# Editing an antibody Fv against the sor2 carrier domain

The target was the carrier domain of the non-reducing polyketide synthase sor2 from Hypocrea jecorina.

Target sequence: EELWLRLRPVLADISGLEPEEIQPTDALADIGIDSLMGMEMAREVETTFNCTVEQSELLSIVDVPGILKFLQSTL

Starting Fv, numbered sequentially along each chain: VH: QVQLQESGPGLVKPSETLSLTCTVSGFSVSDYLLHWVRQAPGKGLEWLGVILRGGFTKYNTPFTSRLTISVDTSKNQFSLKLSSVTAADTAVYYCARQGEGYIDHWGQGTLVTVSS VL: EIVLTQSPDFQSVTPKEKVTITCRASQSVRILLHWYQQKPDQSPKLLIKHISTLESGIPSRFSGSGSGTDFTLTINSLEAEDAATYYCQQSAHPPLTFGQGTKLEIK

Predicted starting complex, target first:
Amino acid sequence: EELWLRLRPVLADISGLEPEEIQPTDALADIGIDSLMGMEMAREVETTFNCTVEQSELLSIVDVPGILKFLQSTL
Amino acid sequence: QVQLQESGPGLVKPSETLSLTCTVSGFSVSDYLLHWVRQAPGKGLEWLGVILRGGFTKYNTPFTSRLTISVDTSKNQFSLKLSSVTAADTAVYYCARQGEGYIDHWGQGTLVTVSS
Amino acid sequence: EIVLTQSPDFQSVTPKEKVTITCRASQSVRILLHWYQQKPDQSPKLLIKHISTLESGIPSRFSGSGSGTDFTLTINSLEAEDAATYYCQQSAHPPLTFGQGTKLEIK
């Protein structure tokens, strides 16, 4: 999907992985994104997609499908 | 080549502010998440807080009203201020670096004693 | 806050023995569980990240395993230099927390 193509580089940058190492079905913890990196990720998502991620939304987003669902519902 | 070194007064009086600086080499303070952790004599490790690359801070709950972590990119340093200290704040204080989701380097630690 | 409970608190061990240290989390931390070694009068040093990945330079006698809430650090064939206190640490949920530590002494 178009959102995935834009999201994948963001996750690669935060995780330190190559984009090819990240799948659209991954749990964030399984690619080494901890709670503090999740906060960094949220800010980068906000700037990349010109959106706002509330604290309550951040706490409930634990995998790539969750991020994509959020973006689909917000954009 | 990565090094972190804590500095500051080893003795602080009760009710005053504990102030420490971490000087780093081998990396830029702007590129990593930067932590403070302490260890009371004979006790375990206690996380105090972190400053993120964008300057946002997160503090452990008991310290939210007393703790300030800040960064000085021009000096490649970051610092801790803990106000209103008591004897319970006596500890070895460590600065630490996080890359890739875990703390990978620690400073040597500095003992701060809170005593009259 | 996630509580990490280590077992045992203390163990006196003989060189070349296999040593097992456990860490139990009060709720799932998934793979975000790390192990540190702290020798007397020294700062902590990262041993194992993400449950089982050894940090560069760490001897292969160290290994980690587990999942979710139950984790184990294993030292196969203990050496005298391994006398230290070992801490598990989780990074899944703020505040970041450490286990209470497990002290290993020789003999």
């Amino acid at each position: 999907e178009e959102l995935w193509l834009r999201l994948r580089p963001v996750l690669a940058d935060i995780s330190g992985l190559e984009p090819e190492e990240i799948q659209p079905t991954d749990a964030l913890a399984d690619i080494g994104i901890d709670s503090l990196m999740g906060m960094e990720m949220a800010r980068e998502v906000e700037t990349t997609f010109n959106c706002t991620v509330e604290q309550s939304e951040l706490l409930s987003i634990v995998d790539v499908p969750g991020i994509l669902k959020f973006l689909q519902s917000t954009l | 080549q990565v090094q972190l070194q804590e500095s500051g007064p080893g003795l602080v009086k009760p009710s005053e502010t504990l102030s420490l600086t971490c000087t780093v080499s081998g990396f830029s303070v702007s590129d990593y998440l930067l932590h403070w952790v302490r260890q009371a004599p004979g006790k375990g490790l206690e996380w105090l807080g972190v400053i993120l690359r964008g300057g946002f801070t997160k503090y452990n709950t008991p310290f939210t009203s007393r703790l300030t972590i800040s960064v000085d990119t021009s000096k490649n340093q970051f610092s801790l201020k803990l106000s209103s200290v008591t004897a319970a704040d006596t500890a070895v204080y460590y600065c630490a670096r996080q890359g890739e989701g875990y703390i990978d380097h620690w400073g040597q630690g500095t003992l701060v004693t809170v005593s009259s | 806050e996630i509580v990490l409970t280590q077992s045992p608190d203390f163990q006196s061990v003989t060189p070349k023995e296999k040593v097992t240290i456990t860490c139990r989390a009060s709720q799932s931390v998934r793979i975000l569980l790390h192990w540190y070694q702290q020798k007397p009068d020294q700062s902590p040093k990262l041993l194992i990240k993400h449950i089982s990945t050894l940090e560069s330079g760490i001897p292969s006698r160290f290994s980690g395993s587990g999942s979710g809430t139950d984790f184990t650090l294993t030292i196969n064939s203990l050496e005298a230099e391994d006398a230290a206190t070992y801490y598990c640490q989780q990074s899944a949920h703020p505040p970041l927390t450490f286990g209470q530590g497990t002290k290993l002494e020789i003999k």

All structures and binding changes described here were predicted by computer, not measured in the lab.

## Trial 1: VH position 52

VH leucine 52, which lay against target Met39 and Glu40, was changed to arginine. The modelled interaction got weaker, and the starting Fv remained the working design.

The variant could not be placed reliably on the target. Arginine might seem a natural partner for Glu40, but this spot probably suits a compact nonpolar side chain better than a long, charged one.

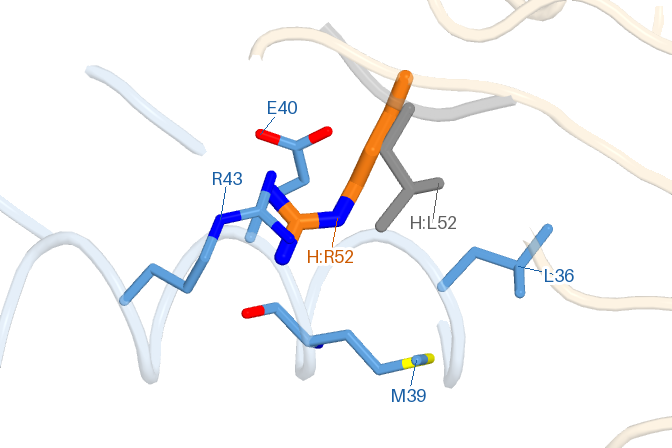
VH leucine 52 (gray) to arginine (orange), overlaid on the earlier design's pose, with target Leu36, Met39, Glu40 and Arg43 in blue. Here and below, any dashes link polar atoms that lie close in one sampled model; the discussion ignores those that don't recur across predictions.

## Trial 2: VL positions 31 and 91

This trial paired VL isoleucine 31 to leucine with VL serine 91 to isoleucine. Ile31 had touched target Ala29 and Asp30, while Ser91 rested on target Asp34 and made backbone hydrogen bonds with target Ser35. Computed binding went down, so neither edit was kept.

No dependable pose emerged. A branched, greasy side chain at 91 may have disturbed the close polar fit, though the effects of the two edits could not be separated.

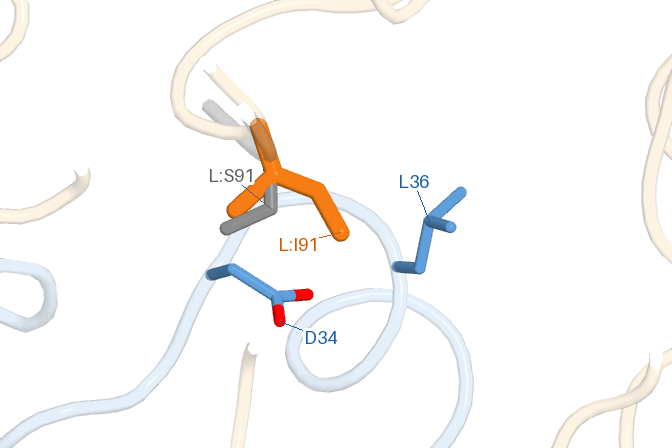
VL serine 91 to isoleucine, with target Asp34 and Leu36.

## Trial 3: VH position 100 and VL position 31

The edits were VH glutamate 100 to aspartate and VL isoleucine 31 to methionine. Glu100, in CDR-H3, had only grazed target Gly32 and Met37, and Ile31, in CDR-L1, sat against target Ala29 and Asp30. The modelled interaction got stronger, and this variant became the working design.

Asp100 brushed target Ser15, Gly32 and Met37, and Met31 lightly touched target Asp30. Meanwhile, VL Arg30 lost its salt bridge to target Asp30, and VL Leu32 lost its contact with target Gly32. These contacts did not explain the gain, and neither edit could be credited alone.

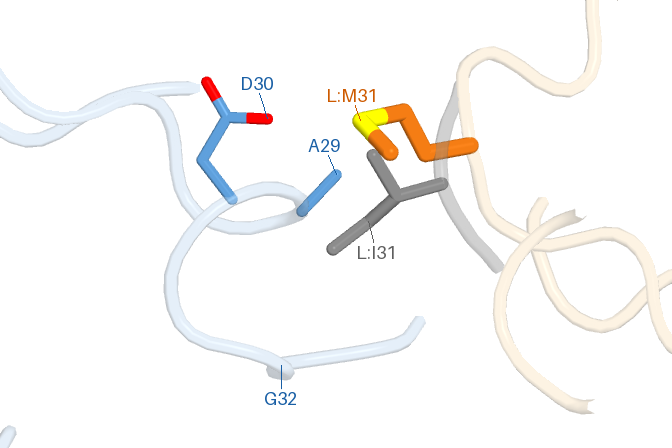
VL isoleucine 31 to methionine, with target Ala29, Asp30 and Gly32.

## Trial 4: VH position 58

In CDR-H2, VH lysine 58, which leaned on target Met39, was changed to phenylalanine. Computed binding went up, and Phe58 joined the working design.

The ring contacted the same methionine, so the likely difference was the quality of the contact. An aromatic face packs well against methionine's sulfur-containing side chain, and it avoids holding a charge beside a nonpolar patch.

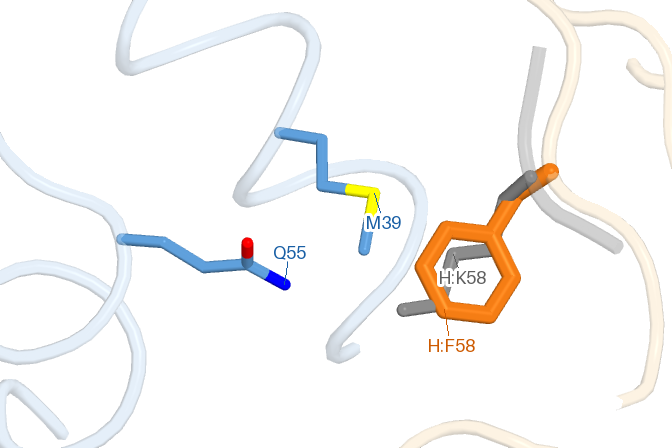
VH lysine 58 to phenylalanine, with target Met39 and Gln55.

## Trial 5: VL position 30

VL arginine 30, by now resting on target Val62, was changed to phenylalanine. This weakened the modelled interaction, and Arg30 stayed.

Phe30 still reached Val62, but a contact between neighbouring VL Met31 and target Ala29 was lost. The ring may have shifted the loop, and removing a positive charge near an acidic target may also have cost something.

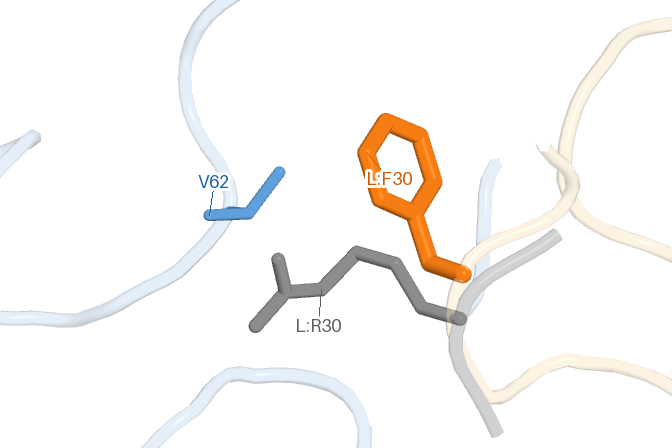
VL arginine 30 to phenylalanine, with target Val62.

## Trial 6: VH positions 53 and 101

VH arginine 53 to glutamine came together with VH glycine 101 to leucine. Arg53 had held target Glu40 through a salt bridge, packing and a backbone hydrogen bond, and it also hydrogen-bonded to the backbone of target Ile14. Gly101 had skimmed target Gly32, Asp34 and Met37. Computed binding fell sharply, and both edits were dropped.

The predicted complex was too uncertain to interpret. Glutamine cannot form the salt bridge, and leucine may not fit where glycine did, so either edit could have been responsible.

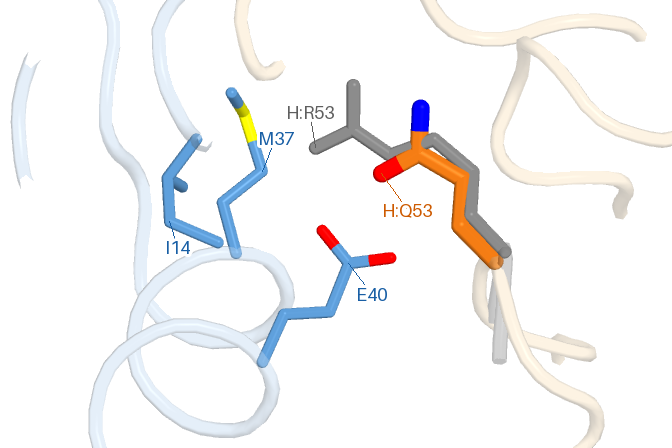
VH arginine 53 to glutamine, overlaid on the earlier design's pose, with target Ile14, Met37 and Glu40.

## Trial 7: VH position 50 and VL position 91

Here the edits were VH valine 50 to leucine and VL serine 91 to tyrosine. Val50 had contacted target Leu36, and Ser91 sat against target Asp34 and Ser35. The modelled interaction became much weaker, leaving the working design unchanged.

There was no trustworthy pose to inspect. Both edits added bulk against the same short stretch of the target, which made crowding a plausible cause.

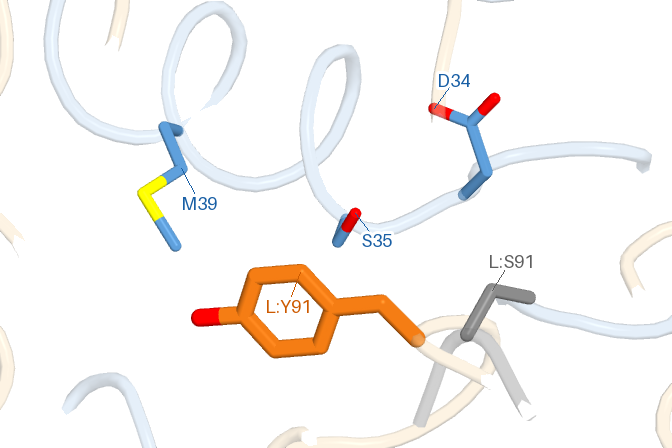
VL serine 91 to tyrosine, with target Asp34, Ser35 and Met39.

## Trial 8: VH position 56 and VL position 31

This trial combined VH phenylalanine 56 to aspartate with VL methionine 31 to lysine. In the working design, Phe56 lay against target Arg43 and Met31 against target Ala29. Computed binding rose, and both edits were carried forward.

Asp56 formed a salt bridge with target Arg43, and Lys31 formed one with target Asp30, the partner VL Arg30 had lost in trial 3. Replacing nonpolar contacts with complementary charges probably helped, although each edit's share was unknown.

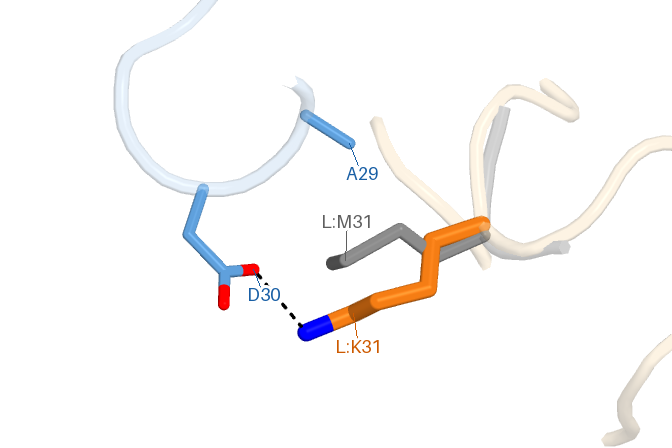
VL methionine 31 to lysine, with target Ala29 and Asp30.

## Trial 9: VH positions 58 and 98

VH phenylalanine 58 to leucine was paired with VH glutamine 98 to tyrosine. Phe58 had covered target Met39, and Gln98 had hydrogen-bonded to target Asp34. Computed binding dropped a long way, so the pair was discarded.

Leu58 still touched Met39, as VH Leu52 now did, and Tyr98 kept the hydrogen bond while pressing on target Asp34 and Leu36. However, VH Leu33 lost target Met37, VH Arg53 lost its bond to target Ile14, and VL Arg30 lost target Val62. The tyrosine may have gained local contact by nudging the whole target out of place, and losing the ring at 58 may have added to the cost.

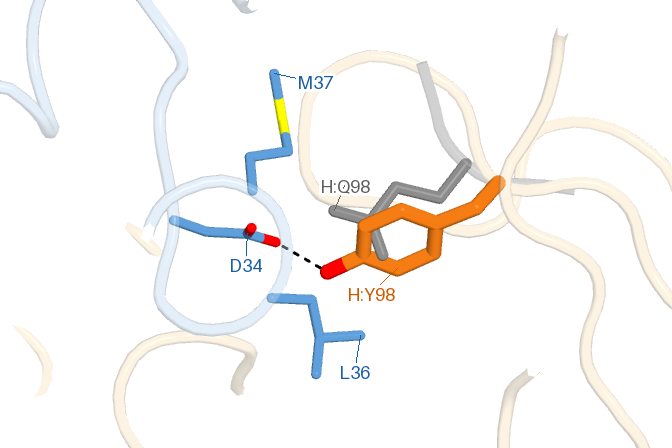
VH glutamine 98 to tyrosine, with target Asp34, Leu36 and Met37.

## Trial 10: VH position 100 and VL position 91

The edits were VH aspartate 100 to proline and VL serine 91 to asparagine. Asp100 had made glancing contact with target Ser15, Gly32 and Met37, while Ser91 engaged target Asp34 and Ser35. Computed binding stayed about level, and the working design was retained.

Pro100 only brushed Gly32. Asn91 preserved serine's contacts and added a hydrogen bond to Asp34. A modest polar side chain therefore seemed acceptable at 91, though the two edits could have offset each other.

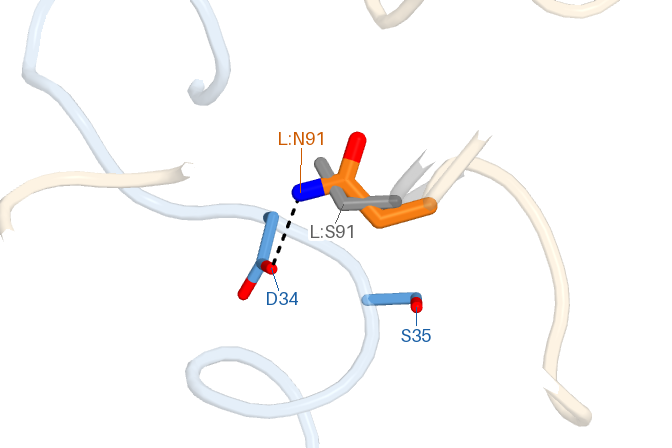
VL serine 91 to asparagine, with target Asp34 and Ser35.

## Trial 11: VH position 35

VH histidine 35, which just reached target Leu36, was changed to valine. The modelled interaction weakened, and His35 was kept.

Val35 made no consistent contact with the target, although VH Asp100 settled against target Gly32. Histidine may help shape the pocket around Leu36, so that it mattered more than its light contact suggested.

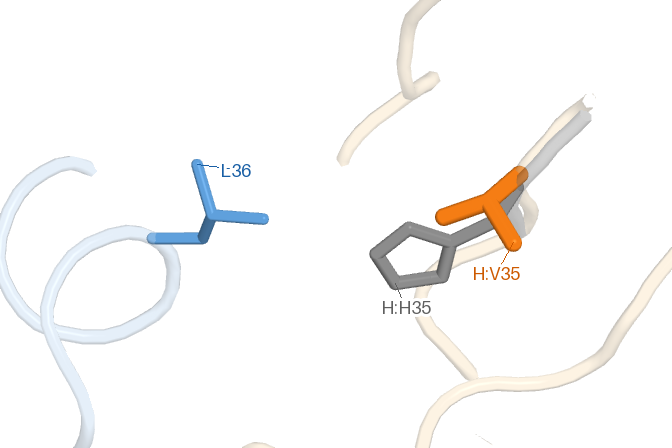
VH histidine 35 to valine, with target Leu36.

## Trial 12: VH position 52 and VL position 96

VH leucine 52 to arginine appeared again, this time with VL leucine 96 to tyrosine. Leu52 had been touching target Glu40, and Leu96 target Leu36. Computed binding went down steeply, and neither edit was adopted.

The variant had no reliable bound arrangement. Arg52 had already been unfavorable alone in the starting Fv, and a tyrosine at 96 may also have crowded Leu36.

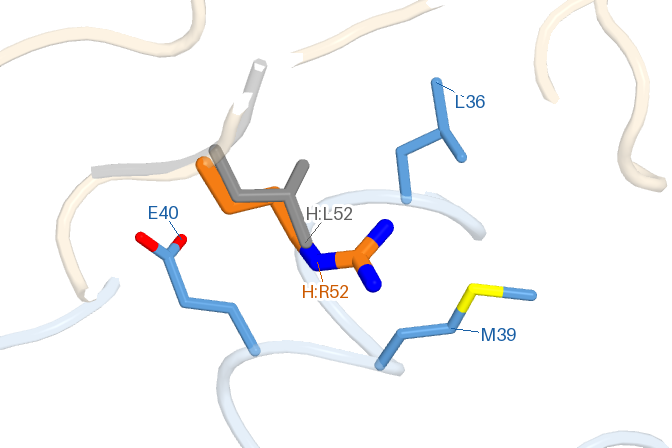
VH leucine 52 to arginine, with target Leu36, Met39 and Glu40.

## Trial 13: VH positions 50 and 98

This trial joined VH valine 50 to phenylalanine with VH glutamine 98 to serine. Val50 had sat beside target Leu36, and Gln98 had bonded to target Asp34. The result was a far weaker modelled interaction, so the working design stood.

The new contacts could not be established. Phenylalanine may have filled space that Leu36 needed, and serine may have been too short to reach Asp34.

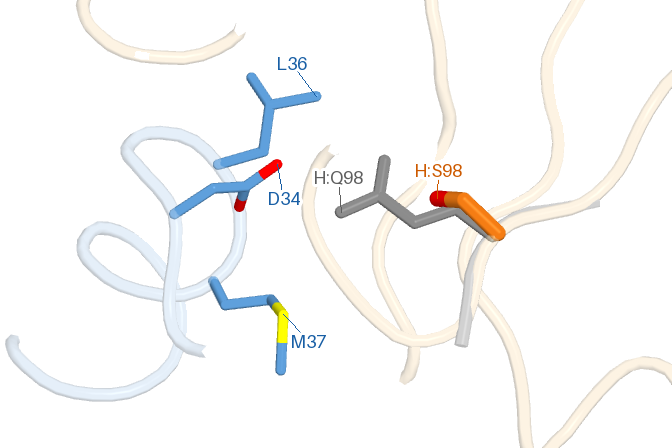
VH glutamine 98 to serine, overlaid on the earlier design's pose, with target Asp34, Leu36 and Met37.

## Trial 14: VL positions 91 and 94

Both edits lay in CDR-L3: VL serine 91 to arginine and VL proline 94 to glutamate. Ser91 had met target Asp34 and Ser35, and Pro94 had rested on target Ser35 and Met39. Computed binding fell heavily, and both were rejected.

No clear pose was predicted. Arginine may have been too large despite the nearby aspartate, while glutamate would have replaced a rigid nonpolar contact with a flexible, charged one.

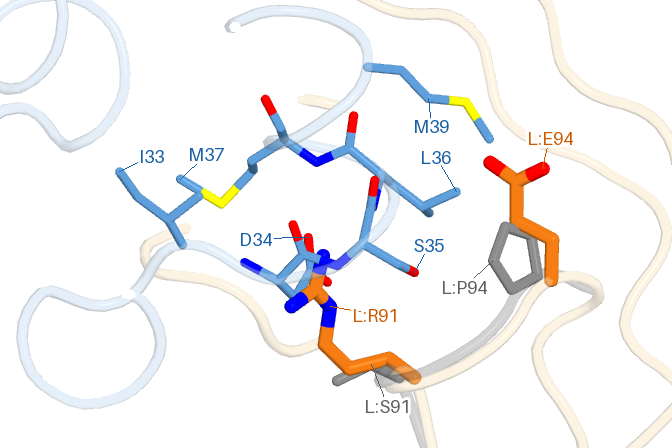
VL proline 94 to glutamate and VL serine 91 to arginine, overlaid on the earlier design's pose, with target Ile33 through Met37 and Met39.

## Trial 15: VH positions 35 and 58

VH histidine 35 to tryptophan was combined with VH phenylalanine 58 to tryptophan. His35 had grazed target Leu36, and Phe58 had lain on target Met39. The modelled interaction got much weaker, and the working design kept its residues.

Each tryptophan made the same contact as its predecessor, so the contacts did not account for the loss. The larger rings may have strained the surrounding packing.

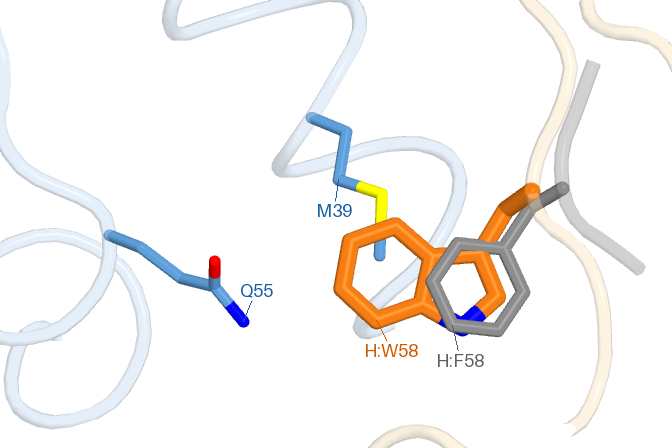
VH phenylalanine 58 to tryptophan, with target Met39 and Gln55.

## The best design and what the predictions favored

The variant from trial 8 ranked highest. It differed from the start by VH Asp56, Phe58 and Asp100 and VL Lys31. Its computed binding was far stronger than that of the starting Fv, although the interface was predicted with only moderate confidence.

Final sequence: VH: QVQLQESGPGLVKPSETLSLTCTVSGFSVSDYLLHWVRQAPGKGLEWLGVILRGGDTFYNTPFTSRLTISVDTSKNQFSLKLSSVTAADTAVYYCARQGDGYIDHWGQGTLVTVSS VL: EIVLTQSPDFQSVTPKEKVTITCRASQSVRKLLHWYQQKPDQSPKLLIKHISTLESGIPSRFSGSGSGTDFTLTINSLEAEDAATYYCQQSAHPPLTFGQGTKLEIK

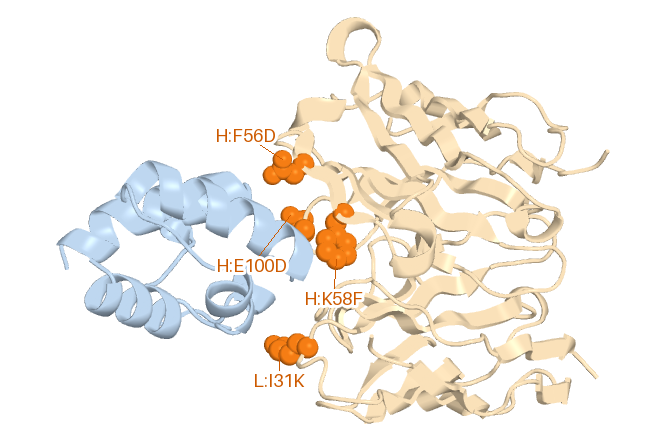
The whole final complex, with the target in pale blue, the Fv in pale orange and the side chains that differ from the start as orange spheres.

The predictions favored a close-fitting nonpolar centre, with VH Leu33, VH Val50 and VL Leu96 around target Leu36 and VH His35 nearby. Target Met39 was met by VL Pro94 and by VH position 58, where phenylalanine did better than lysine. At VH position 52, leucine did better than arginine.

Beside that centre, the preferred design held target Asp34 and Ser35 with hydrogen bonds from VH Gln98 and a small polar residue at VL position 91. It also matched the surrounding charges: VH Arg53 with target Glu40, VH Asp56 with target Arg43, and VL Lys31 with target Asp30.

The predictions argued against replacing VL Arg30 with phenylalanine or VH His35 with valine. More broadly, though this evidence came from paired edits, they disfavored large side chains crowding target Asp34 through Leu36. The best computed binding came from keeping that centre snug and placing complementary charges around it.